A glutamate is the residue to meet first: a negative charge on one of the target's strands, right beside a run of hydrophobic side chains, with a helix nearby. The target is an Sm domain-containing protein from Candidatus Scalindua sp., possibly just one domain of it, and our binder is a nanobody. Plausible as they may look, all the structures and binding effects here are computed, and none is measured.

Here is the target: MIESKARDFMNEMIGKAVNVVLRNGVAYHGKLKAFDIHTNIVLEDCEEVNRGKRRKLNVVFIVGRNLEICLLDE

And here is the starting nanobody: QVQLVESGGGLVQAGDSLRLSCAASGRTSSTGYMGWFRQALGKEREFVAVISLSSGSTYYTDSVKGRFTISRDNAKNTVYLQMNSLKPEDTAVYYCARLRGLSMDGSFREEYFAYWGQGTQVTVSS

In silico complex, binder last:
């Protein structure tokens, strides 16, 4: 189980491209700009993918409770 | 790129033990997860076990708990699956897989794994 080590991972990924998948199946591809201790995150230069539909967003705030997984998108 | 190479498969009898290895090469990292999926003939590929490369935390599918143990050797970039008390139902092609990320709810869906080995056959006869 990921717990107290989530902060260390997120610190390493600041400024990098990530793919964030939400519990509802929506995904965001963007650059990790910021996060907090509750794993709320801010992504920049994002593309939202929802059931194959794509749209571009400048900045997205994602509430941590909605996260399923954060993938490094290299 | 990361390349994954499985080894250690073979034919054994029910009750025997077998140890699989998965060596990673290329752009390796101490973050994310490595582990195993398996696919029996005519079945969908299923999750078996995974280990966090940073924390060492392990996760297993219910049918192998208590019989299989996943472990890692960071110096060799290698993950092992010790399979004890093997059953004919464990017969499958075993695939090593690598996930680069952080799972928030402990789910490990097949589509989250970006890198896959070619598989090693494990056959357990009765």
């Amino acid at each position: 189980m990921i717990e107290s080590k989530a902060r260390d991972f997120m610190n390493e990924m600041i400024g990098k491209a990530v793919n964030v998948v939400l519990r509802n199946g929506v995904a965001y591809h963007g650059k990790l700009k910021a996060f907090d201790i509750h794993t709320n995150i801010v992504l920049e230069d994002c593309e939202e993918v929802n059931r194959g539909k794509r749209r571009k967003l400048n900045v997205v705030f994602i509430v941590g409770r909605n996260l399923e997984i954060c993938l490094l998108d290299e | 790129q990361v390349q994954l190479v499985e080894s250690g498969g073979g034919l054994v009898q029910a009750g025997d033990s077998l140890r699989l290895s998965c060596a990673a090469s290329g752009r390796t990292s101490s973050t994310g997860y490595m582990g195993w999926f398996r696919q029996a003939l005519g079945k969908e590929r299923e999750f078996v076990a995974v280990i966090s490369l940073s924390s060492g935390s392990t996760y297993y599918t219910d049918s192998v708990k208590g019989r299989f143990t996943i472990s890692r050797d960071n110096a060799k970039n290698t993950v092992y699956l010790q399979m004890n008390s093997l059953k004919p139902e464990d017969t499958a092609v075993y695939y090593c897989a690598r996930l680069r990320g952080l799972s928030m709810d402990g789910s490990f869906r097949e589509e989250y794994f970006a890198y896959w080995g070619q598989g090693t056959q494990v056959t357990v006869s009765s």

We number straight along each chain, without an antibody scheme, so that glutamate is the target's Glu68. The nanobody's CDR3 loop runs along the strand, pairing backbone to backbone with target Glu68, Cys70 and Leu72, and reaches over to Ala6, Phe9 and Met10 on the target's helix. Every swap is in the binder, and each candidate is compared with the baseline, the best design up to that point.

## Positions 55 and 103

We begin with Ser55→Gly in CDR2 and Ser103→Met in CDR3, and predicted binding is reduced. Position 55 gives up a faint contact with target Lys5, while methionine rests on target Ile69 just as serine does. Nearby, binder Ser107 and Arg109 lose their hydrogen bond and salt bridge to target Glu68. That may be the cost, but we cannot assign it to either swap. We keep both serines.

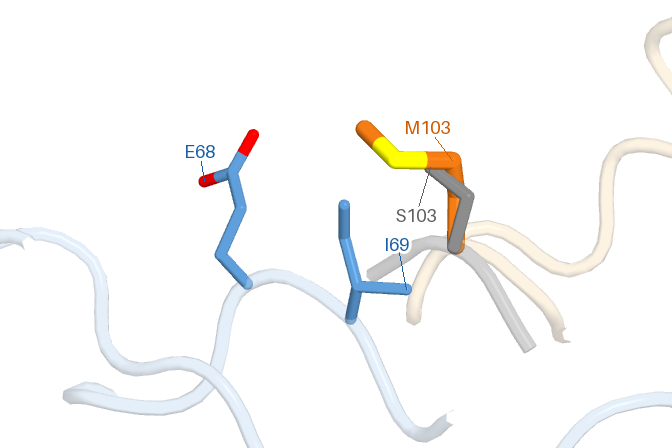
Ser103→Met beside target Glu68 and Ile69, with the old side chain in gray, the new one in orange and the target's residues in blue. The close-ups each come from a single predicted structure, whose polar contacts are dashed; a bond that most other predictions lack is treated as absent in the text.

## Phenylalanine at 102

With Leu102→Phe, computed binding goes down sharply. The CDR3 leucine nestles against target Ala6, Phe9 and Met10 while its backbone bonds to Cys70. The phenylalanine version cannot be placed reliably at all. A rigid ring is probably too bulky for this space between helix and strand, so leucine stays.

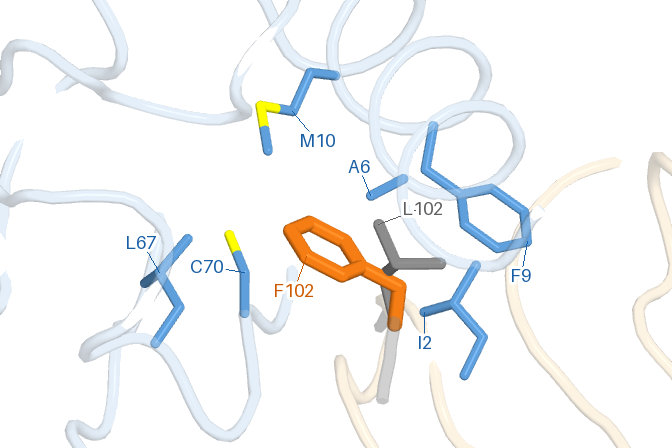
Leu102→Phe among target Ala6, Phe9, Met10 and Cys70.

## Positions 54 and 105

The candidate combining Ser54→Asn in CDR2 with Asp105→Leu in CDR3 is predicted to bind more tightly. Aspartate holds a negative charge close to target Glu68. Leucine removes that repulsion, lies against target Arg23 and Glu68, and makes a backbone hydrogen bond to Glu68. Asn54 only brushes target Lys5 and Phe9, where serine has no lasting contact. Charge relief is an attractive explanation, though the swaps are not separated here. Both enter the baseline.

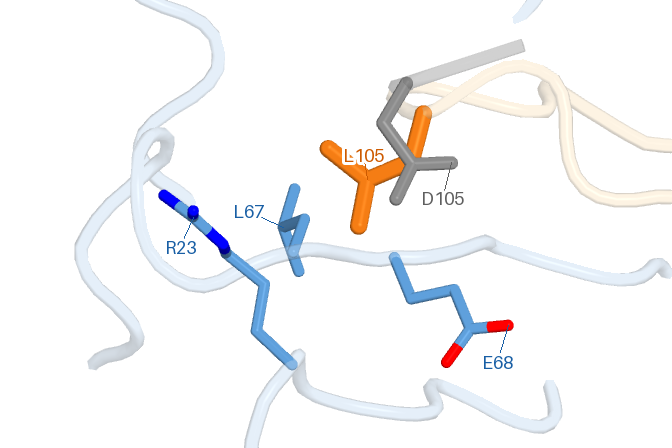
Asp105→Leu with target Arg23, Leu67 and Glu68.

## Histidine at 107

Next comes Ser107→His in CDR3, and predicted binding is improved. Serine hydrogen-bonds to target Glu68, whereas histidine only grazes it, so the contacts do not explain the gain. We carry histidine forward.

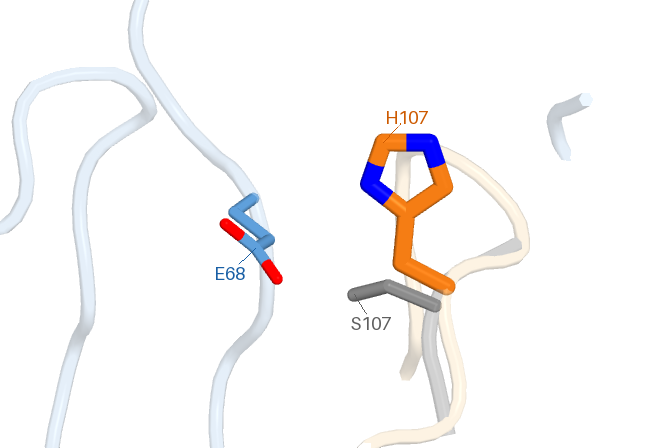
Ser107→His next to target Glu68.

## Tryptophan at 52

For Ser52→Trp in CDR2, computed binding goes up. Serine makes no consistent contact, but the large indole reaches Lys5 and Phe9 on the target's helix. Binder Asn54 gains a hydrogen bond to target Asp8, and binder Leu102 trades target Met10 for Lys5. A broad ring suits both a lysine's hydrocarbon stem and another aromatic, and it plausibly fills an empty space. Trp52 joins the baseline.

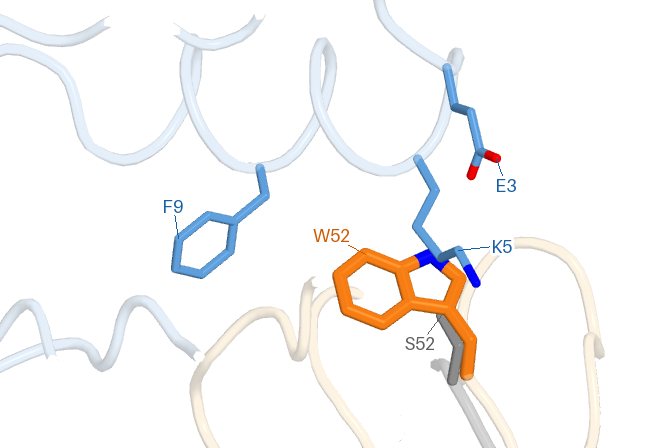
Ser52→Trp facing target Glu3, Lys5 and Phe9.

## Tryptophan at 101

Make the swap Gly101→Trp in CDR3, and the design is predicted to bind far worse. Glycine lies in light contact with target Phe9, Cys70, Leu71 and Leu72; with tryptophan, no dependable arrangement emerges. The backbone probably passes too close to the target to leave room for a large side chain. Glycine remains.

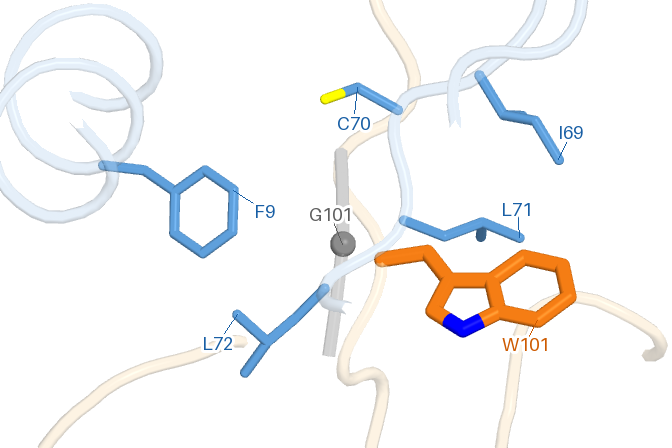
Gly101→Trp amid target Phe9, Cys70, Leu71 and Leu72.

## Lysine at 115

Tyr115→Lys, at the end of CDR3, leaves predicted binding essentially unchanged. Tyrosine hydrogen-bonds to target Glu74, and lysine, despite its complementary charge, finds no stable partner. Elsewhere, binder Arg100 gains a salt bridge to target Glu12, and binder Ser103 slips off target Ile69. Either the tyrosine's bond matters little or these changes offset each other. The baseline keeps Tyr115.

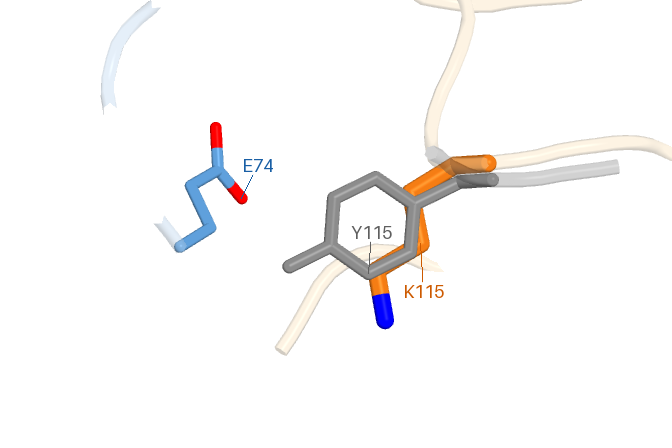
Tyr115→Lys near target Glu74.

## Arginine at 112

The Tyr112→Arg candidate is predicted to bind more weakly. This CDR3 tyrosine does two jobs, hydrogen-bonding to target Glu68 and covering Ile69 and Leu71. Arginine forms a salt bridge with Glu68 and touches target Val21 and Ile69, but it leaves Leu71, and binder Ser103 loses Ile69. The charge pair apparently cannot replace a ring lying on a hydrophobic patch, and we stay with tyrosine.

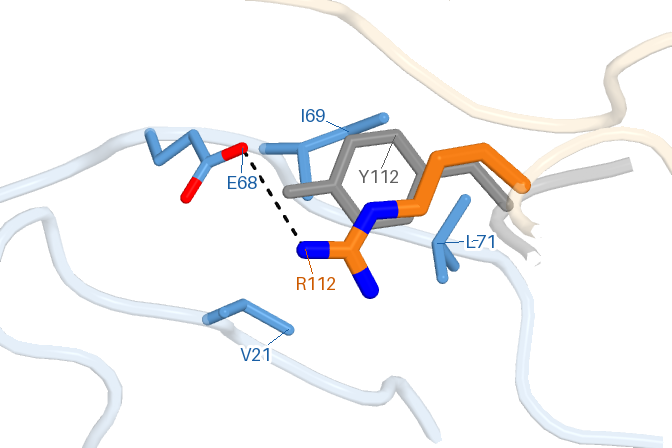
Tyr112→Arg with target Val21, Glu68, Ile69 and Leu71.

## Leucine at 100

With Arg100→Leu in CDR3, computed binding holds about level. Leucine preserves both the backbone hydrogen bond and the packing with target Leu72. The salt bridge to target Glu74 goes, as do hydrogen bonds from binder Thr31 and Asn54 to target Glu12 and Asp8. This suggests the contact with Leu72 counts for more than the charge. Without a gain, arginine stays.

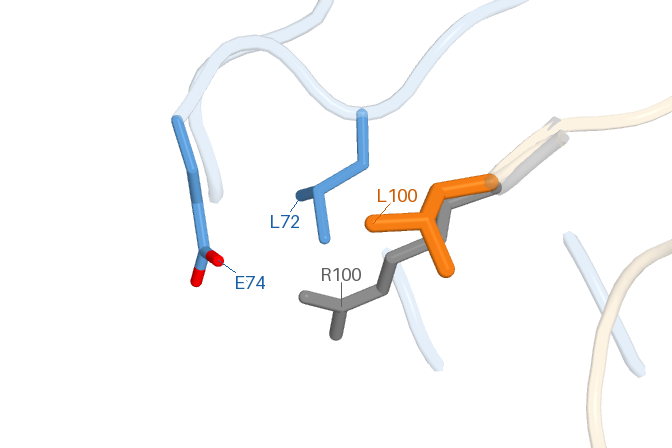
Arg100→Leu beside target Leu72 and Glu74.

## Asparagine at 33

Now Tyr33→Asn in CDR1: predicted binding is greatly reduced. Tyrosine hardly reaches target Lys5, yet without it the modelled complex becomes uncertain. So faint a contact cannot account for that. Perhaps the ring supports the nanobody's own loops. We retain it.

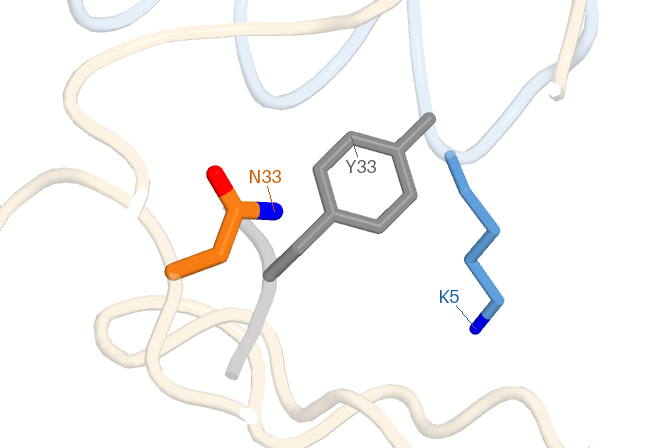
Tyr33→Asn near target Lys5.

## Aspartate at 103

On swapping Ser103→Asp, computed binding goes down. Both side chains touch target Ile69, but binder Tyr112 loses its contact with target Leu71. A carboxylate is probably unwelcome against a hydrophobic residue and next to target Glu68. The earlier methionine candidate, with its second swap, offers no evidence that a larger hydrophobic group helps either. Serine keeps its place.

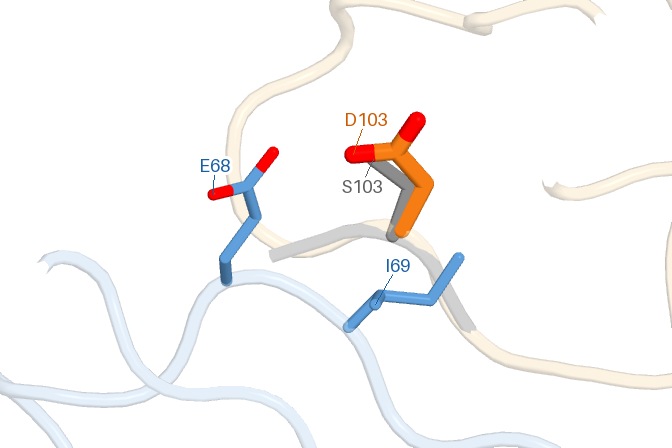
Ser103→Asp alongside target Glu68 and Ile69.

## Positions 101 and 112

Together, Gly101→Leu and Tyr112→Ser give a candidate predicted to bind much more weakly. It has no trustworthy placement, so we reason from the old contacts. Leucine may crowd the spot where glycine skims target Phe9 and the strand, and serine is too small to cover target Ile69 and Leu71 as tyrosine does. Either or both could be responsible, and neither is kept.

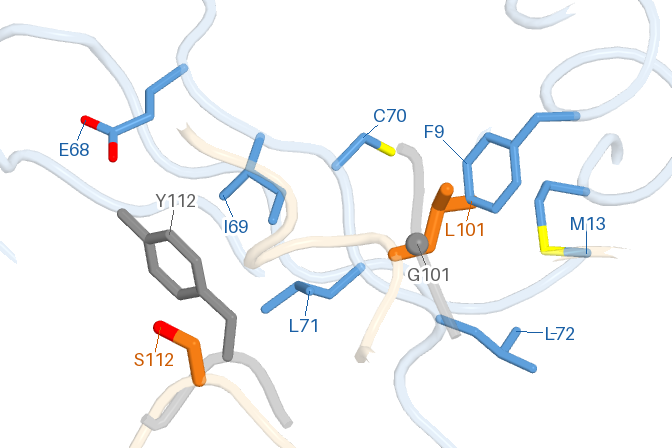
Gly101→Leu and Tyr112→Ser laid onto the earlier design's pose, with target Phe9, Glu68, Ile69 and Leu71.

## Valine at 112

For Tyr112→Val alone, predicted binding is reduced. Valine still touches target Ile69 and Leu71 but cannot hydrogen-bond to Glu68. Binder Leu99 also loses target Leu71, and binder Ser103 loses Ile69. Taken with the arginine result, this suggests the position wants a broad hydrophobic face and a polar tip together. Tyrosine has both, and it stays.

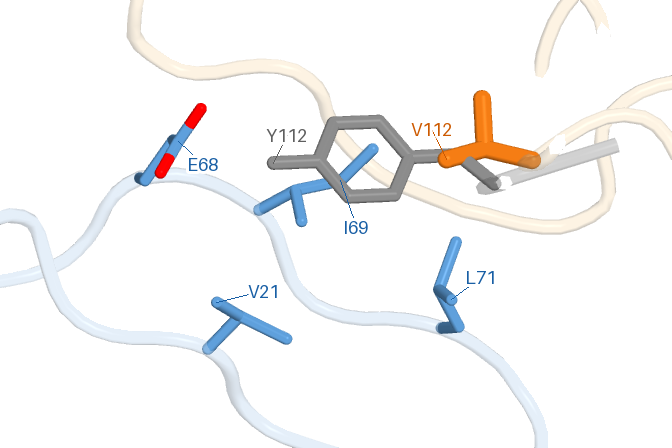
Tyr112→Val with target Val21, Glu68, Ile69 and Leu71.

## Isoleucine at 102

The Leu102→Ile candidate is predicted to bind better. Both isomers pack against target Lys5, Ala6 and Phe9 and keep the backbone bond to Cys70. Elsewhere, binder Arg100 gains a salt bridge to target Glu12, and binder Ser103 leaves target Ile69, but those same shifts accompany Tyr115→Lys without any benefit. Isoleucine branches closer to the backbone, which may fit the space better or favor a strand-like shape. It goes into the baseline.

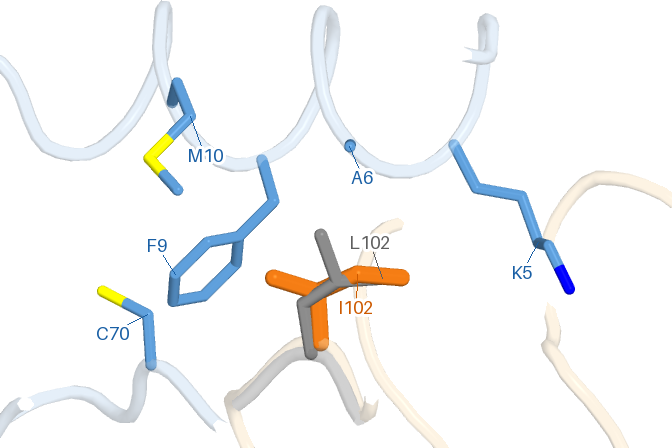
Leu102→Ile among target Lys5, Ala6, Phe9 and Cys70.

## Threonine at 102

With Ile102→Thr, computed binding goes down steeply. Threonine keeps target Ala6, Phe9 and the Cys70 backbone bond but loses Lys5. New contacts from binder Ser103 and Tyr112 to target Ile69 and Glu68 do not compensate. Threonine branches as isoleucine does, so branching alone is not enough. Remembering phenylalanine, we can infer a need for a medium-sized aliphatic side chain. We hold on to isoleucine.

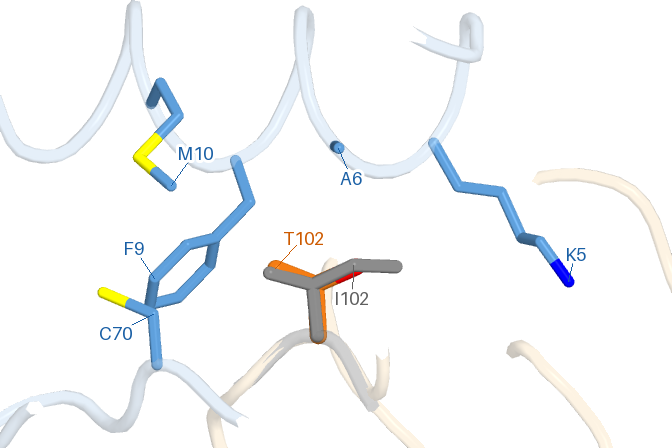
Ile102→Thr among target Lys5, Ala6, Phe9 and Cys70.

## Threonine at 29

After Ser29→Thr in CDR1, predicted binding is much the same. Serine's hydrogen bond to target Glu12 fades to a glancing contact. That bond seems to contribute little, perhaps because water competes for it. The baseline keeps serine.

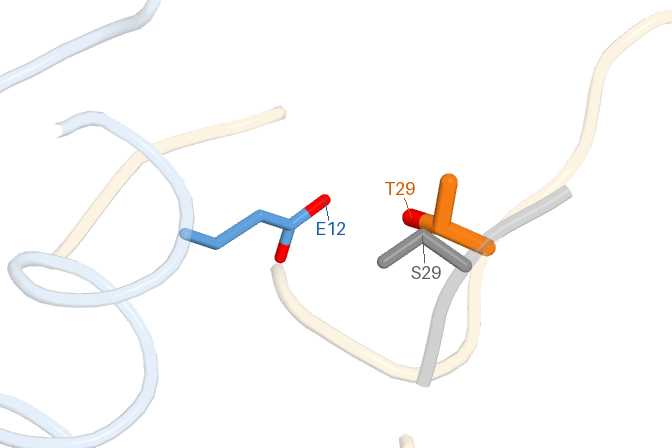
Ser29→Thr next to target Glu12.

## Glycine at 104

Met104→Gly in CDR3 gives a design predicted to bind far more weakly. Methionine reaches among target Ala6, Thr39, Leu67 and Glu68, and glycine retains only the backbone bond to Glu68. Binder Ile102 loses target Lys5 and Phe9, the bridge from binder Arg100 to target Glu12 breaks, and fresh CDR2 contacts do not make up the difference. The swap probably empties a pocket and loosens the loop. Methionine stays.

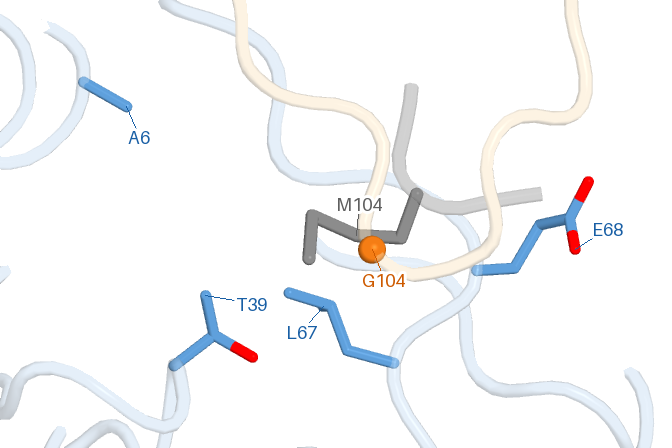
Met104→Gly with target Ala6, Thr39, Leu67 and Glu68.

## Asparagine at 31

With Thr31→Asn in CDR1, the nanobody is predicted to bind worse. Both residues hydrogen-bond to target Glu12, but threonine also packs against Asp8 and Glu12, whereas asparagine leans on target Phe9. Several contacts along the helix rearrange: binder Arg100 loses its bridge to Glu12, and binder Ile102 trades target Lys5 for Met10. Threonine's compact shape may seat the binder better, so we keep it.

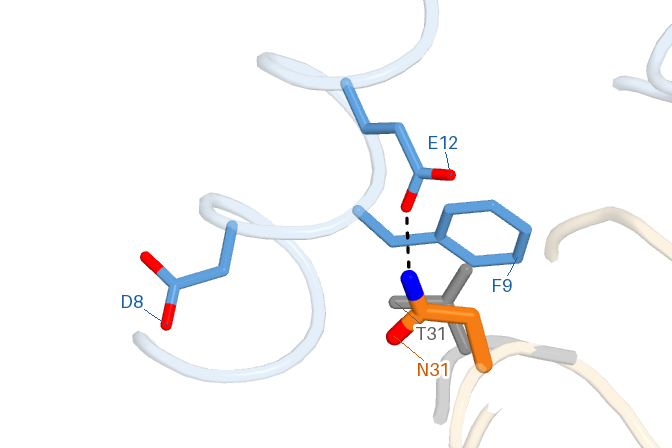
Thr31→Asn facing target Asp8, Phe9 and Glu12.

## Serine at 52

For Trp52→Ser, predicted binding is strongly reduced. Tryptophan lies against target Lys5, and serine has no lasting contact. Binder Ile102 also loses Lys5, and binder Thr31 loses its hydrogen bond to target Glu12, despite some added packing along the strand. This reverses an earlier swap and supports the idea that the ring steadies the binder on the helix. Trp52 remains.

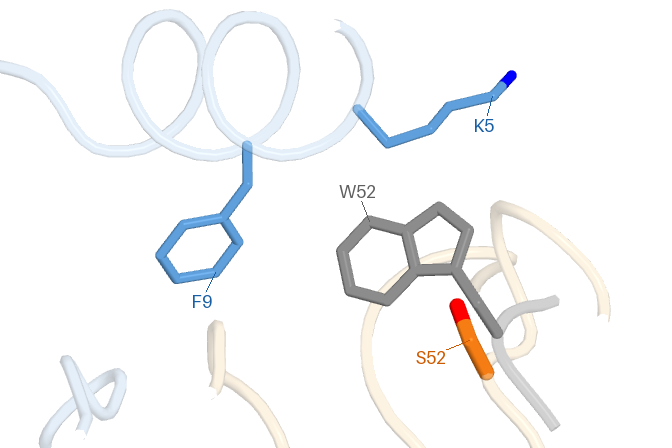
Trp52→Ser facing target Lys5 and Phe9.

## What the target asks for

The best design overall carries Ser52→Trp, Ser54→Asn, Leu102→Ile, Asp105→Leu and Ser107→His. It is predicted to bind far better than the starting nanobody, with a confidently modelled interface.

Its sequence is: QVQLVESGGGLVQAGDSLRLSCAASGRTSSTGYMGWFRQALGKEREFVAVIWLNSGSTYYTDSVKGRFTISRDNAKNTVYLQMNSLKPEDTAVYYCARLRGISMLGHFREEYFAYWGQGTQVTVSS

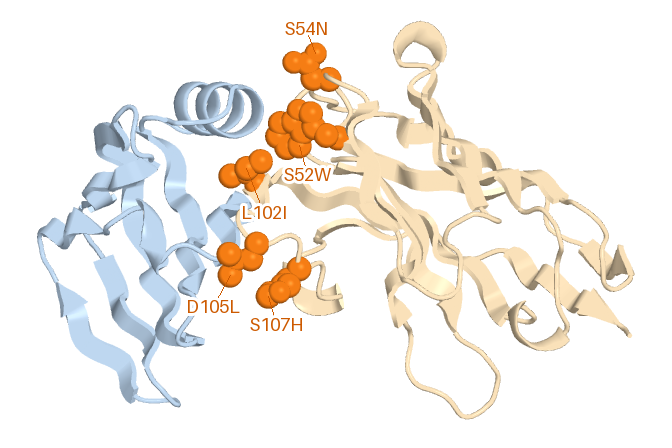
The whole final complex, with the target in pale blue, the binder in pale orange and the side chains that differ from the start as orange spheres.

The predictions favor a CDR3 that pairs with the target's strand through the backbones of binder positions 100, 102 and 104. Along it, they favor glycine at 101, a medium aliphatic residue at 102, preferably isoleucine, a small neutral serine at 103, and methionine at 104, reaching toward target Thr39 and Leu67.

Around target Glu68, the favored binder residues are leucine at 105, though it is tested only in a pair, histidine at 107, and tyrosine at 112, which also covers target Ile69 and Leu71. Binder Arg109 supplies a salt bridge but is never varied. On the helix side, the predictions favor tryptophan at 52 against target Lys5, threonine at 31 against target Glu12, and keeping the binder's Tyr33.

The swaps tried at binder positions 29, 100 and 115 make little computed difference. What the predictions argue against is bulk at 101, an aromatic or small polar residue at 102, stripping the side chain from 52 or 104, and bringing negative charge close to the target's Glu68.